Substitutions in a minibinder against a phosphotyrosine protein phosphatase I domain

The target is a phosphotyrosine protein phosphatase I domain-containing protein from the Terrabacteria group.

Target sequence: MVYKVLFLCVHNAGRSQMASALFNVLVANKGLRFISDSAGTGPIDQIHPNVVSVMNEIGINISDSIPKIVTQSDYDSADKLITMGCDIDQDECPLHLRNDIDDWGIDDPKGLSIELTRNIRDQIHTKVDELINDILD

Starting binder sequence: QTFEERREEIYRKKQEAEEGKISPDEAIKEMKEIIEDIKNSPGPESPFLLLIAHLLKSDIKKFKKKIEEENQ

The two are predicted to dock like this:
């Protein structure tokens, strides 16, 4: 049985793509039986160019990855679900829907400079490292 | 109302707001009503539908703020 993480944002063109790619590379390098996928609630046609660029800087090629719609099967099959930033107002992250859901509250890189996009990548890298350690505990 | 019909309604409200067919405030109100309707008539797909509805409602709020900033 492989432990599966689902990374979810709206467009599946930035944050969730970076998180899933980082997770999969890091767990593979450690020989861990974990895997992840990413999806969006309203995916767009392609990954943001700055996102592809900053991932290439650390040797991870996601240029062939295609944003895709989240399905019921994706939701049901995930052992852990991470939303990248669910609400900017104080109202609602729907964290009560499952015991195994968290929100990372990470800024959307769309329209940001490559430098700001790199900072977001580094924040995600830190969160992925923490998540891997939490699953191991 | 079937799972697919509820899912399509959620996505339609987001699209209508982005196309200017309804105001962002009206779309947010309608999305809140859809969320309550799902809660009052729950099914096995309700947690997934609620997640989608909440995330898309949040995206409509971001769209509203963008429009307000462009109109300043």
């Amino acid at each position: 049985m492989v432990y599966k993480v689902l990374f979810l944002c709206v467009h599946n063109a930035g944050r969730s793509q970076m998180a899933s790619a980082l997770f999969n590379v890091l767990v593979a390098n450690k020989g861990l039986r974990f895997i992840s996928d990413s999806a969006g609630t309203g995916p767009i046609d392609q990954i943001h160019p700055n996102v592809v660029s900053v991932m290439n800087e650390i040797g991870i090629n996601i240029s062939d990855s295609i944003p895709k719609i989240v399905t019921q099967s994706d939701y049901d099959s995930a052992d852990k679900l991470i939303t990248m930033g669910c609400d900017i107002d104080q109202d609602e992250c729907p964290l009560h829907l499952r015991n195994d859901i968290d929100d990372w509250g990470i800024d959307d890189p769309k329209g940001l400079s490559i430098e700001l996009t790199r900072n977001i990548r580094d924040q995600i890298h830190t969160k992925v490292d923490e998540l891997i350690n939490d699953i191991l505990d | 109302q079937t799972f697919e019909e509820r899912r399509e309604e959620i996505y339609r409200k987001k699209q209508e707001a982005e196309e200017g067919k309804i105001s962002p405030d009206e779309a947010i109100k309608e999305m809140k009503e859809i969320i309550e309707d799902i809660k009052n008539s729950p099914g096995p797909e309700s947690p997934f539908l609620l997640l989608i509805a909440h995330l898309l409602k949040s995206d409509i709020k971001k769209f509203k703020k963008k429009i307000e900033e462009e109109n300043q």

All structures and changes in binding described here are computational predictions, not experimental observations.

1. The first mutant changes the binder's P to W at position 47 and S to N at position 58, both in helix 3. It underperforms the starting design in silico. P47 rests against target Y75, whereas the larger W47 lies against L97. Binder N58 trades the serine's hydrogen bond to the target's C86 backbone for bonds to the backbone of G85 and I88. Losing the Y75 contact may be the cost, but the two effects cannot be separated.

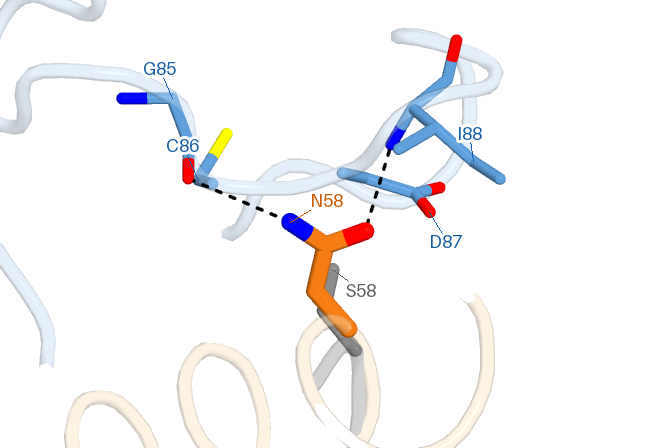
S to N at position 58, with the old side chain in gray, the new one in orange and target G85, C86, D87 and I88 in blue. Each close-up shows one of several predicted models, with close polar atoms joined by dashes; the description keeps to bonds found in a majority of the models.

2. With E to S at position 45 and L to K at position 55, both in helix 3, the binder comes out far behind in the prediction. In the starting design, E45 touches target Q72, and L55 sits among target L8, T41, T83 and C86. The mutant cannot be placed reliably on the target. A likely cause is the cost of burying a charged lysine in a largely nonpolar pocket.

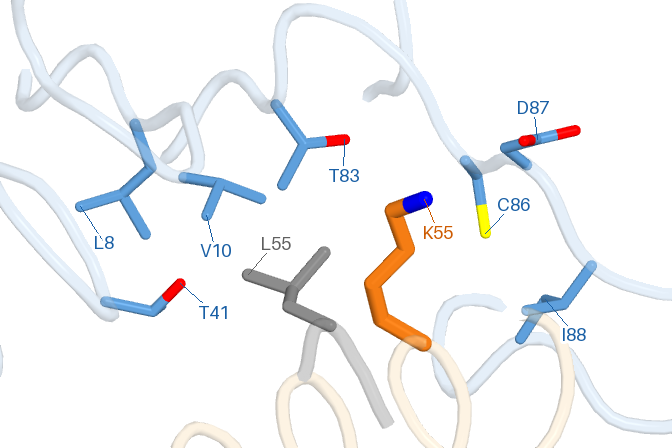
L to K at position 55, with target L8, T41, T83 and C86.

3. Changing F to P at position 48 and H to K at position 54 gives a mutant predicted to bind more weakly than the starting design. Binder P48 keeps the phenylalanine's contacts with target Q72 and Y75 but loses V70 and T71, while K54 meets target P94 as the histidine does. Proline covers less surface and may disturb helix 3, although the lysine could share the blame.

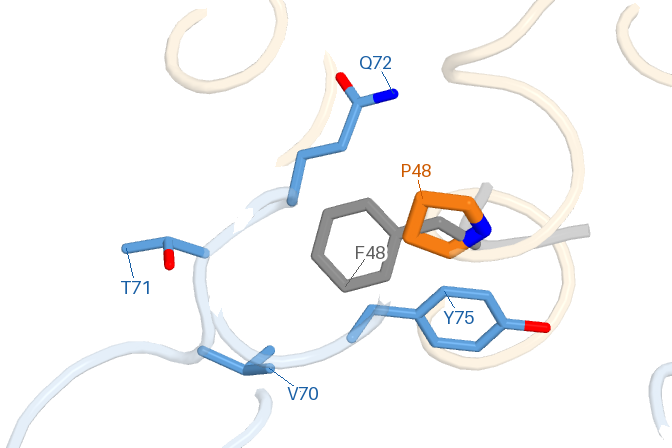
F to P at position 48, beside target V70, T71, Q72 and Y75.

4. This mutant carries F to M at position 3, in helix 1, and L to R at position 50, in helix 3. The prediction is essentially unchanged, so neither is kept. Binder F3 only grazes target Q72, and M3 finds no lasting partner. R50 lies against target L97 just as the leucine does, perhaps because the hydrocarbon stretch of arginine can do similar work.

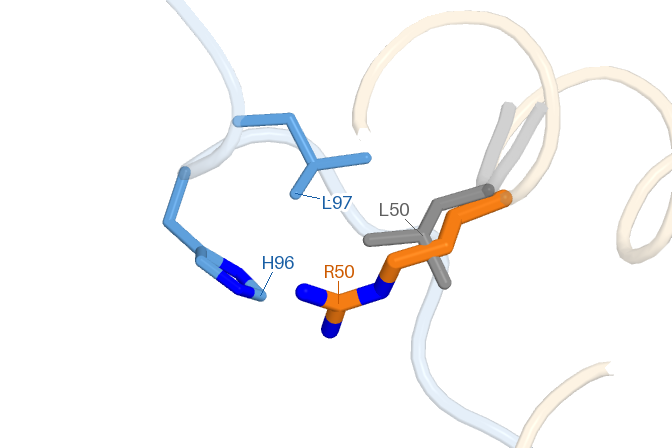
L to R at position 50, near target H96 and L97.

5. Helix 3 receives I to E at position 52 and L to D at position 55, and the modelled interface deteriorates sharply. Originally, binder I52 only brushes target T41, while L55 occupies the pocket by target L8 and C86. No dependable binding arrangement emerges for the mutant. Carboxylates are costly to remove from water, which makes D55 the likelier culprit, though it is not tested alone.

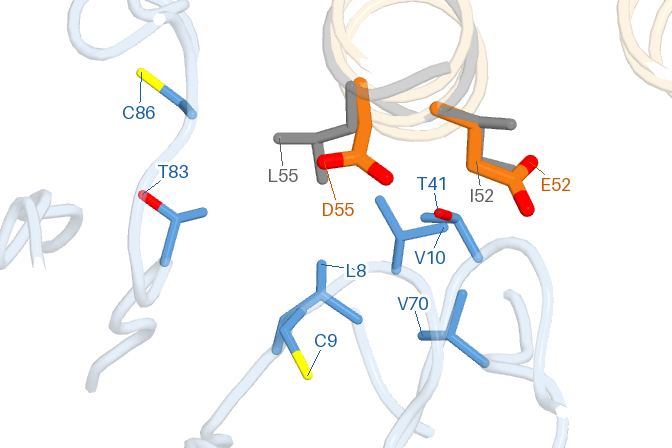
L to D at position 55 and I to E at position 52, laid onto the earlier design's pose, with target L8, T41, V70 and C86.

6. Pairing F to K at position 48 with H to R at position 54 leaves the mutant far behind the starting design in the prediction. The original rings cover target V70, T71, Q72 and Y75 (binder F48) and target P94 (binder H54). The mutant's placement is too uncertain to read contacts from. Flexible, positively charged side chains are plausibly poor partners for these uncharged surfaces.

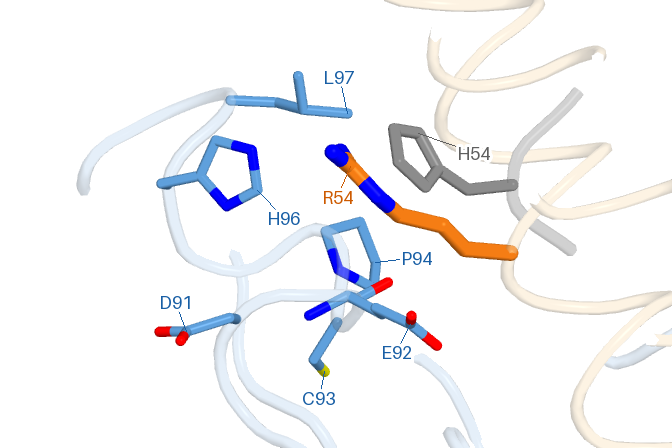
H to R at position 54, with target E92, P94, H96 and L97.

7. A single substitution, L to Y at position 51, underperforms in silico. The binder's leucine contacts target L8, Y75 and L81; tyrosine gives up L81 and reaches P94, L97 and I101. One helical turn away, binder L55 loses target L8 and T83. The bulkier ring appears to gain its reach by displacing this neighbor, so a wider footprint need not mean a better fit.

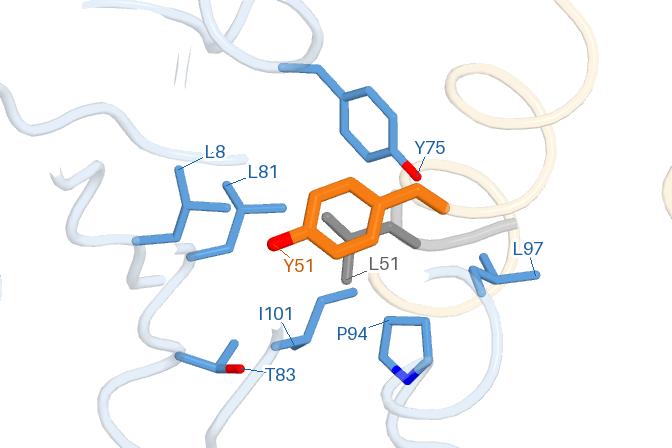
L to Y at position 51, among target L8, Y75, L81, P94, L97 and I101.

8. The next mutant combines F to Y at position 3 with L to A at position 55 and is predicted to bind more weakly than the starting design. Either ring at position 3 merely skims target Q72. Binder A55 retains target T41 but falls short of L8, T83 and C86, and binder S58 loses its hydrogen bond to the C86 backbone. An underfilled pocket is the most natural reading.

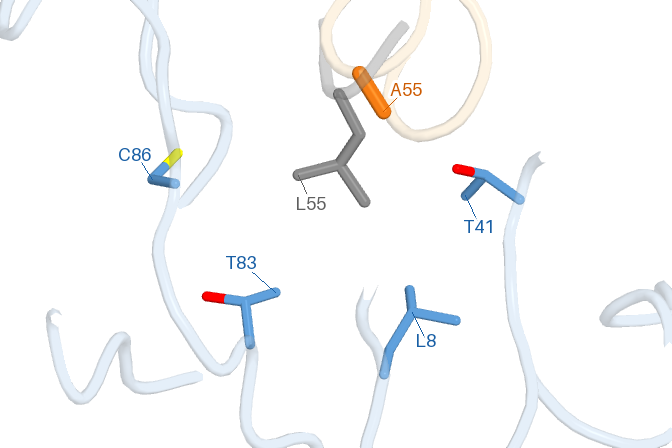
L to A at position 55, facing target L8, T41, T83 and C86.

9. On its own, F to L at position 48 outperforms the starting design in silico, making this the best design so far. Leucine keeps target V70, Q72 and Y75 and lets go of T71. Binder I52 gains contact with target V70, although binder L56 leaves target T41 and binder D59 approaches the like-charged target D108. A smaller hydrophobic residue that suits a helix may let helix 3 settle more comfortably.

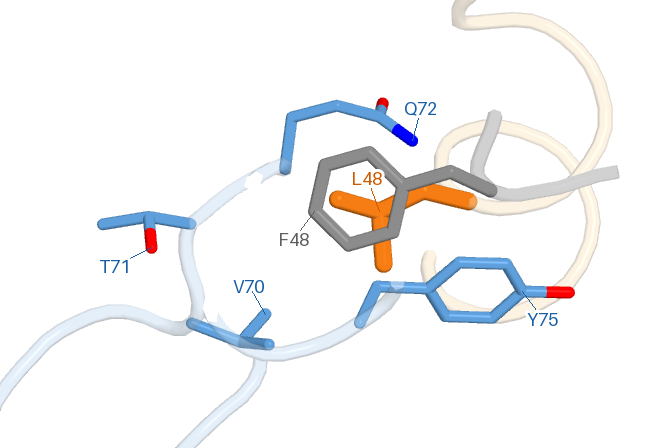
F to L at position 48, beside target V70, T71, Q72 and Y75.

10. Adding S to N at position 58 to the L48 design makes no appreciable difference in the prediction, and serine stays. In this design, binder S58 touches target D87 and hydrogen bonds to its backbone. Asparagine lies against target C86 and D87 without that bond, so added surface contact may roughly offset the lost polar interaction.

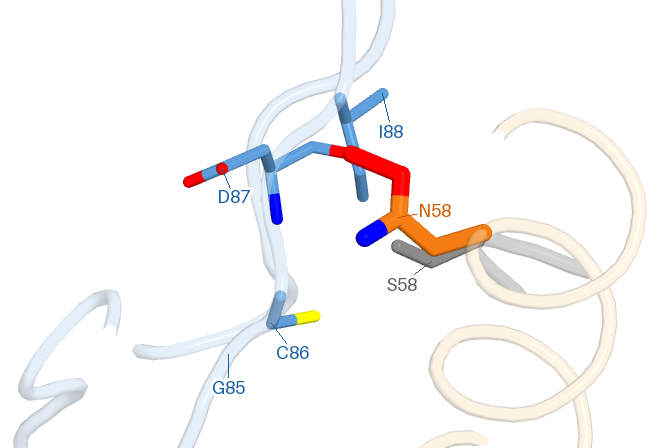
S to N at position 58, along target G85, C86, D87 and I88.

11. With R to Q at position 7 and L to M at position 55, the modelled interface improves, and both join L48 in the best design so far. In helix 1, Q7 keeps the arginine's contact with target I69 and adds a hydrogen bond to the V70 backbone. Binder M55 retains target L8, T41 and C86 and exchanges T83 for C9 and V10. Unbranched, flexible methionine may follow the pocket's shape better, but either substitution could supply the gain.

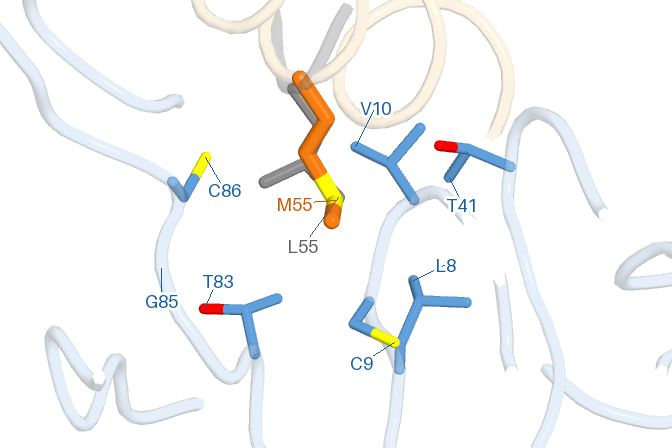
L to M at position 55, among target L8, C9, V10, T41, T83 and C86.

12. A mutant with L to Y at position 51 and L to F at position 56 falls far behind the best design so far in the prediction. Binder Y51 swaps target I101 for T41, and F56 keeps target T41 while moving from V10 to G42. Between them, binder M55 loses target L8 and C9. As in mutant 7, tyrosine seems to crowd position 55, and the second ring may add to the strain.

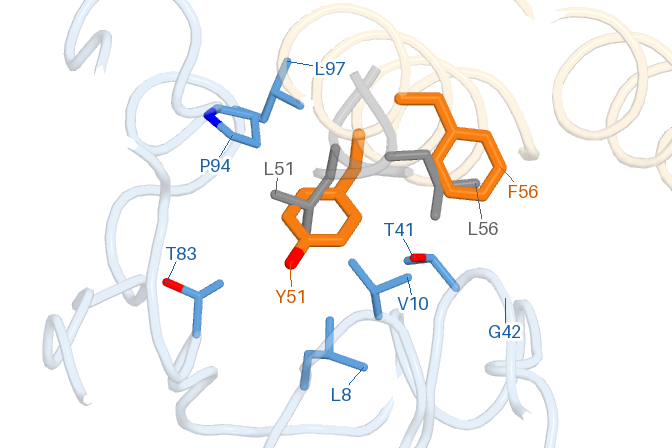
L to Y at position 51 and L to F at position 56, with target L8, T41, G42, T83 and P94.

13. Substituting M to F at position 55 and D to I at position 59 yields a binder predicted to bind much more weakly, and neither is retained. F55 gains target T83 but loses L8. I59 still touches target V10 and removes the negative charge near target D108, yet binder Q7 loses its hydrogen bond to target V70. The rigid ring may fit poorly enough to outweigh any relief from repulsion, or isoleucine may itself be unfavorable.

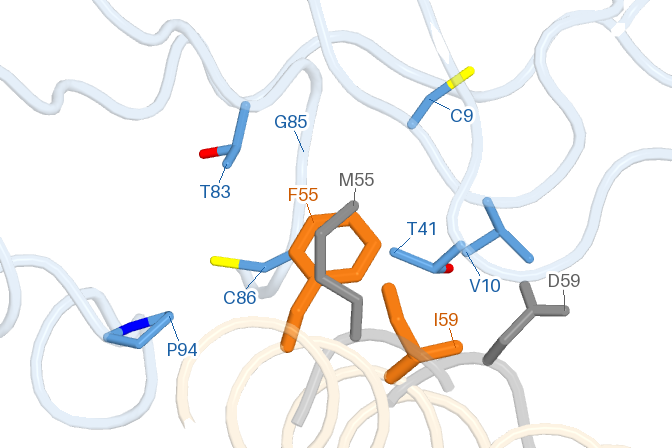
M to F at position 55 and D to I at position 59, with target C9, V10, T41, T83 and C86.

14. Together, K to Y at position 14 and S to N at position 58 come out ahead in the prediction and enter the best design so far. Binder K14 hardly reaches target V10 and H11, whereas Y14 hydrogen bonds to H11. N58 bonds to the target's C86 backbone, which serine only brushes here, and binder Y11 gains a bond to the backbone of target P43. Asparagine's neutral showing in mutant 10 hints that tyrosine matters more, but the surrounding sequence differs.

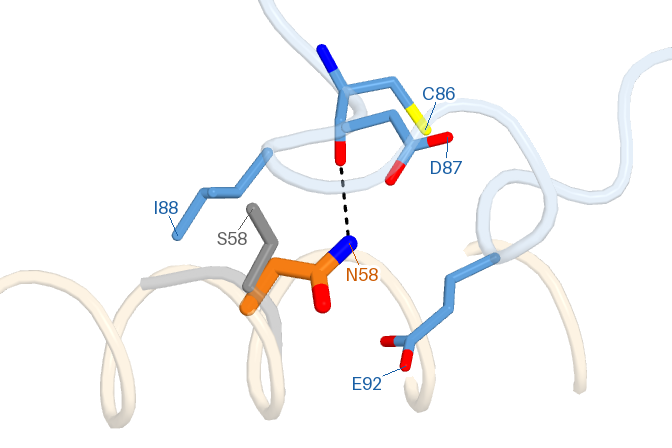
S to N at position 58, near target C86, D87, I88 and E92.

15. When P to S at position 44, in a binder loop, accompanies M to W at position 55, the modelled interface deteriorates severely, and the mutant is set aside. Position 44 has little target contact either way. W55 hydrogen bonds to the backbone of target G85, but the binder shifts, and its Q7, Y11 and Y14 lose their bonds to target V70, P43 and H11. Accommodating the large indole probably pulls helix 1 out of alignment.

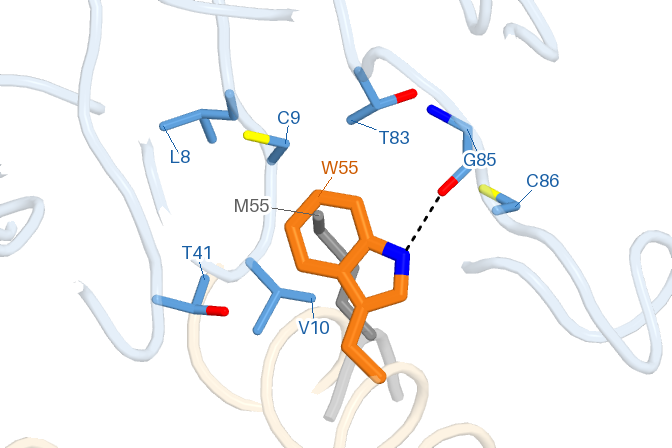
M to W at position 55, with target L8, C9, V10, T41, T83 and G85.

16. Reverting Q to R at position 7 and M to L at position 55 underperforms the best design so far in silico. Binder R7 touches target I69 without the bond to V70, L55 contacts target T83 instead of C9, and binder Y11 loses its bond to target P43. This supports the value of Q7 and M55 as a pair, again without separating them.

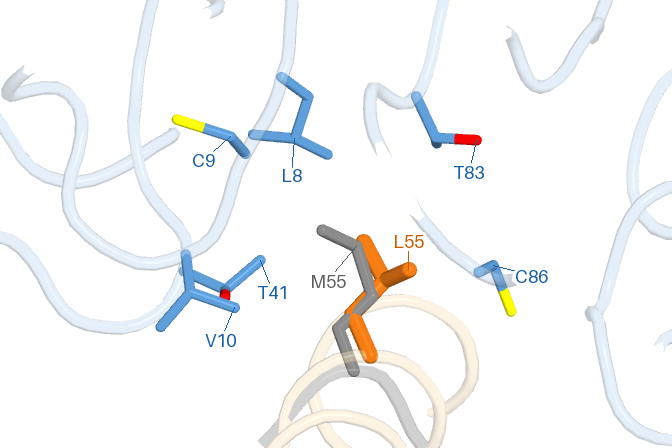
M to L at position 55, among target L8, C9, T41, T83 and C86.

The best design overall is mutant 14, which is predicted to bind far more tightly than the starting design. It carries R to Q at position 7, K to Y at position 14, F to L at position 48, L to M at position 55 and S to N at position 58.

Final binder sequence: QTFEERQEEIYRKYQEAEEGKISPDEAIKEMKEIIEDIKNSPGPESPLLLLIAHMLKNDIKKFKKKIEEENQ

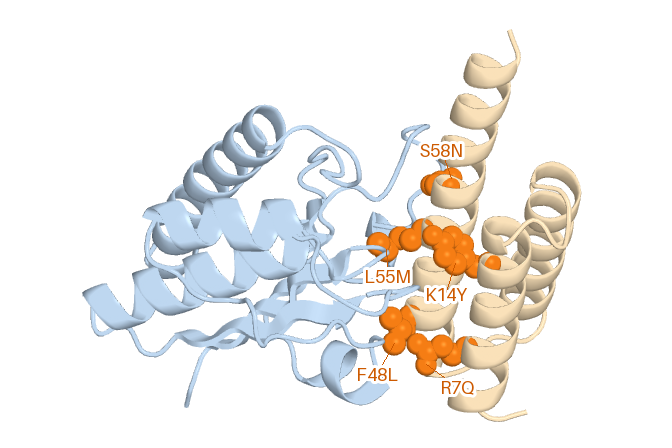
The final complex, with the target in pale blue, the binder in pale orange and side chains that differ from the start as orange spheres.

The predictions favor medium-sized, nonaromatic hydrophobic side chains along binder helix 3: L48 against target V70, Q72 and Y75; L51 against target L8, T83 and P94; and M55 among target L8, C9, T41 and C86. Around this core, they favor neutral hydrogen-bonding residues. Binder Q7, Y11 and N58 reach the target backbone at V70, P43 and C86, respectively, and binder Y14 reaches target H11, although no mutant shows a gain from any of these alone.

The clearest single thing to avoid is tyrosine at binder position 51. Position 55 looks especially sensitive, since every mutant with a charge, an alanine or an aromatic ring there comes out behind, though each carries a second substitution. The same caveat applies to proline or lysine at position 48, each paired with a positive residue at 54. Binder positions 3 and 50 appear more tolerant. Overall, the predictions favor filling the target's pocket by L8 without crowding it, while helix 1 keeps its hydrogen bonds.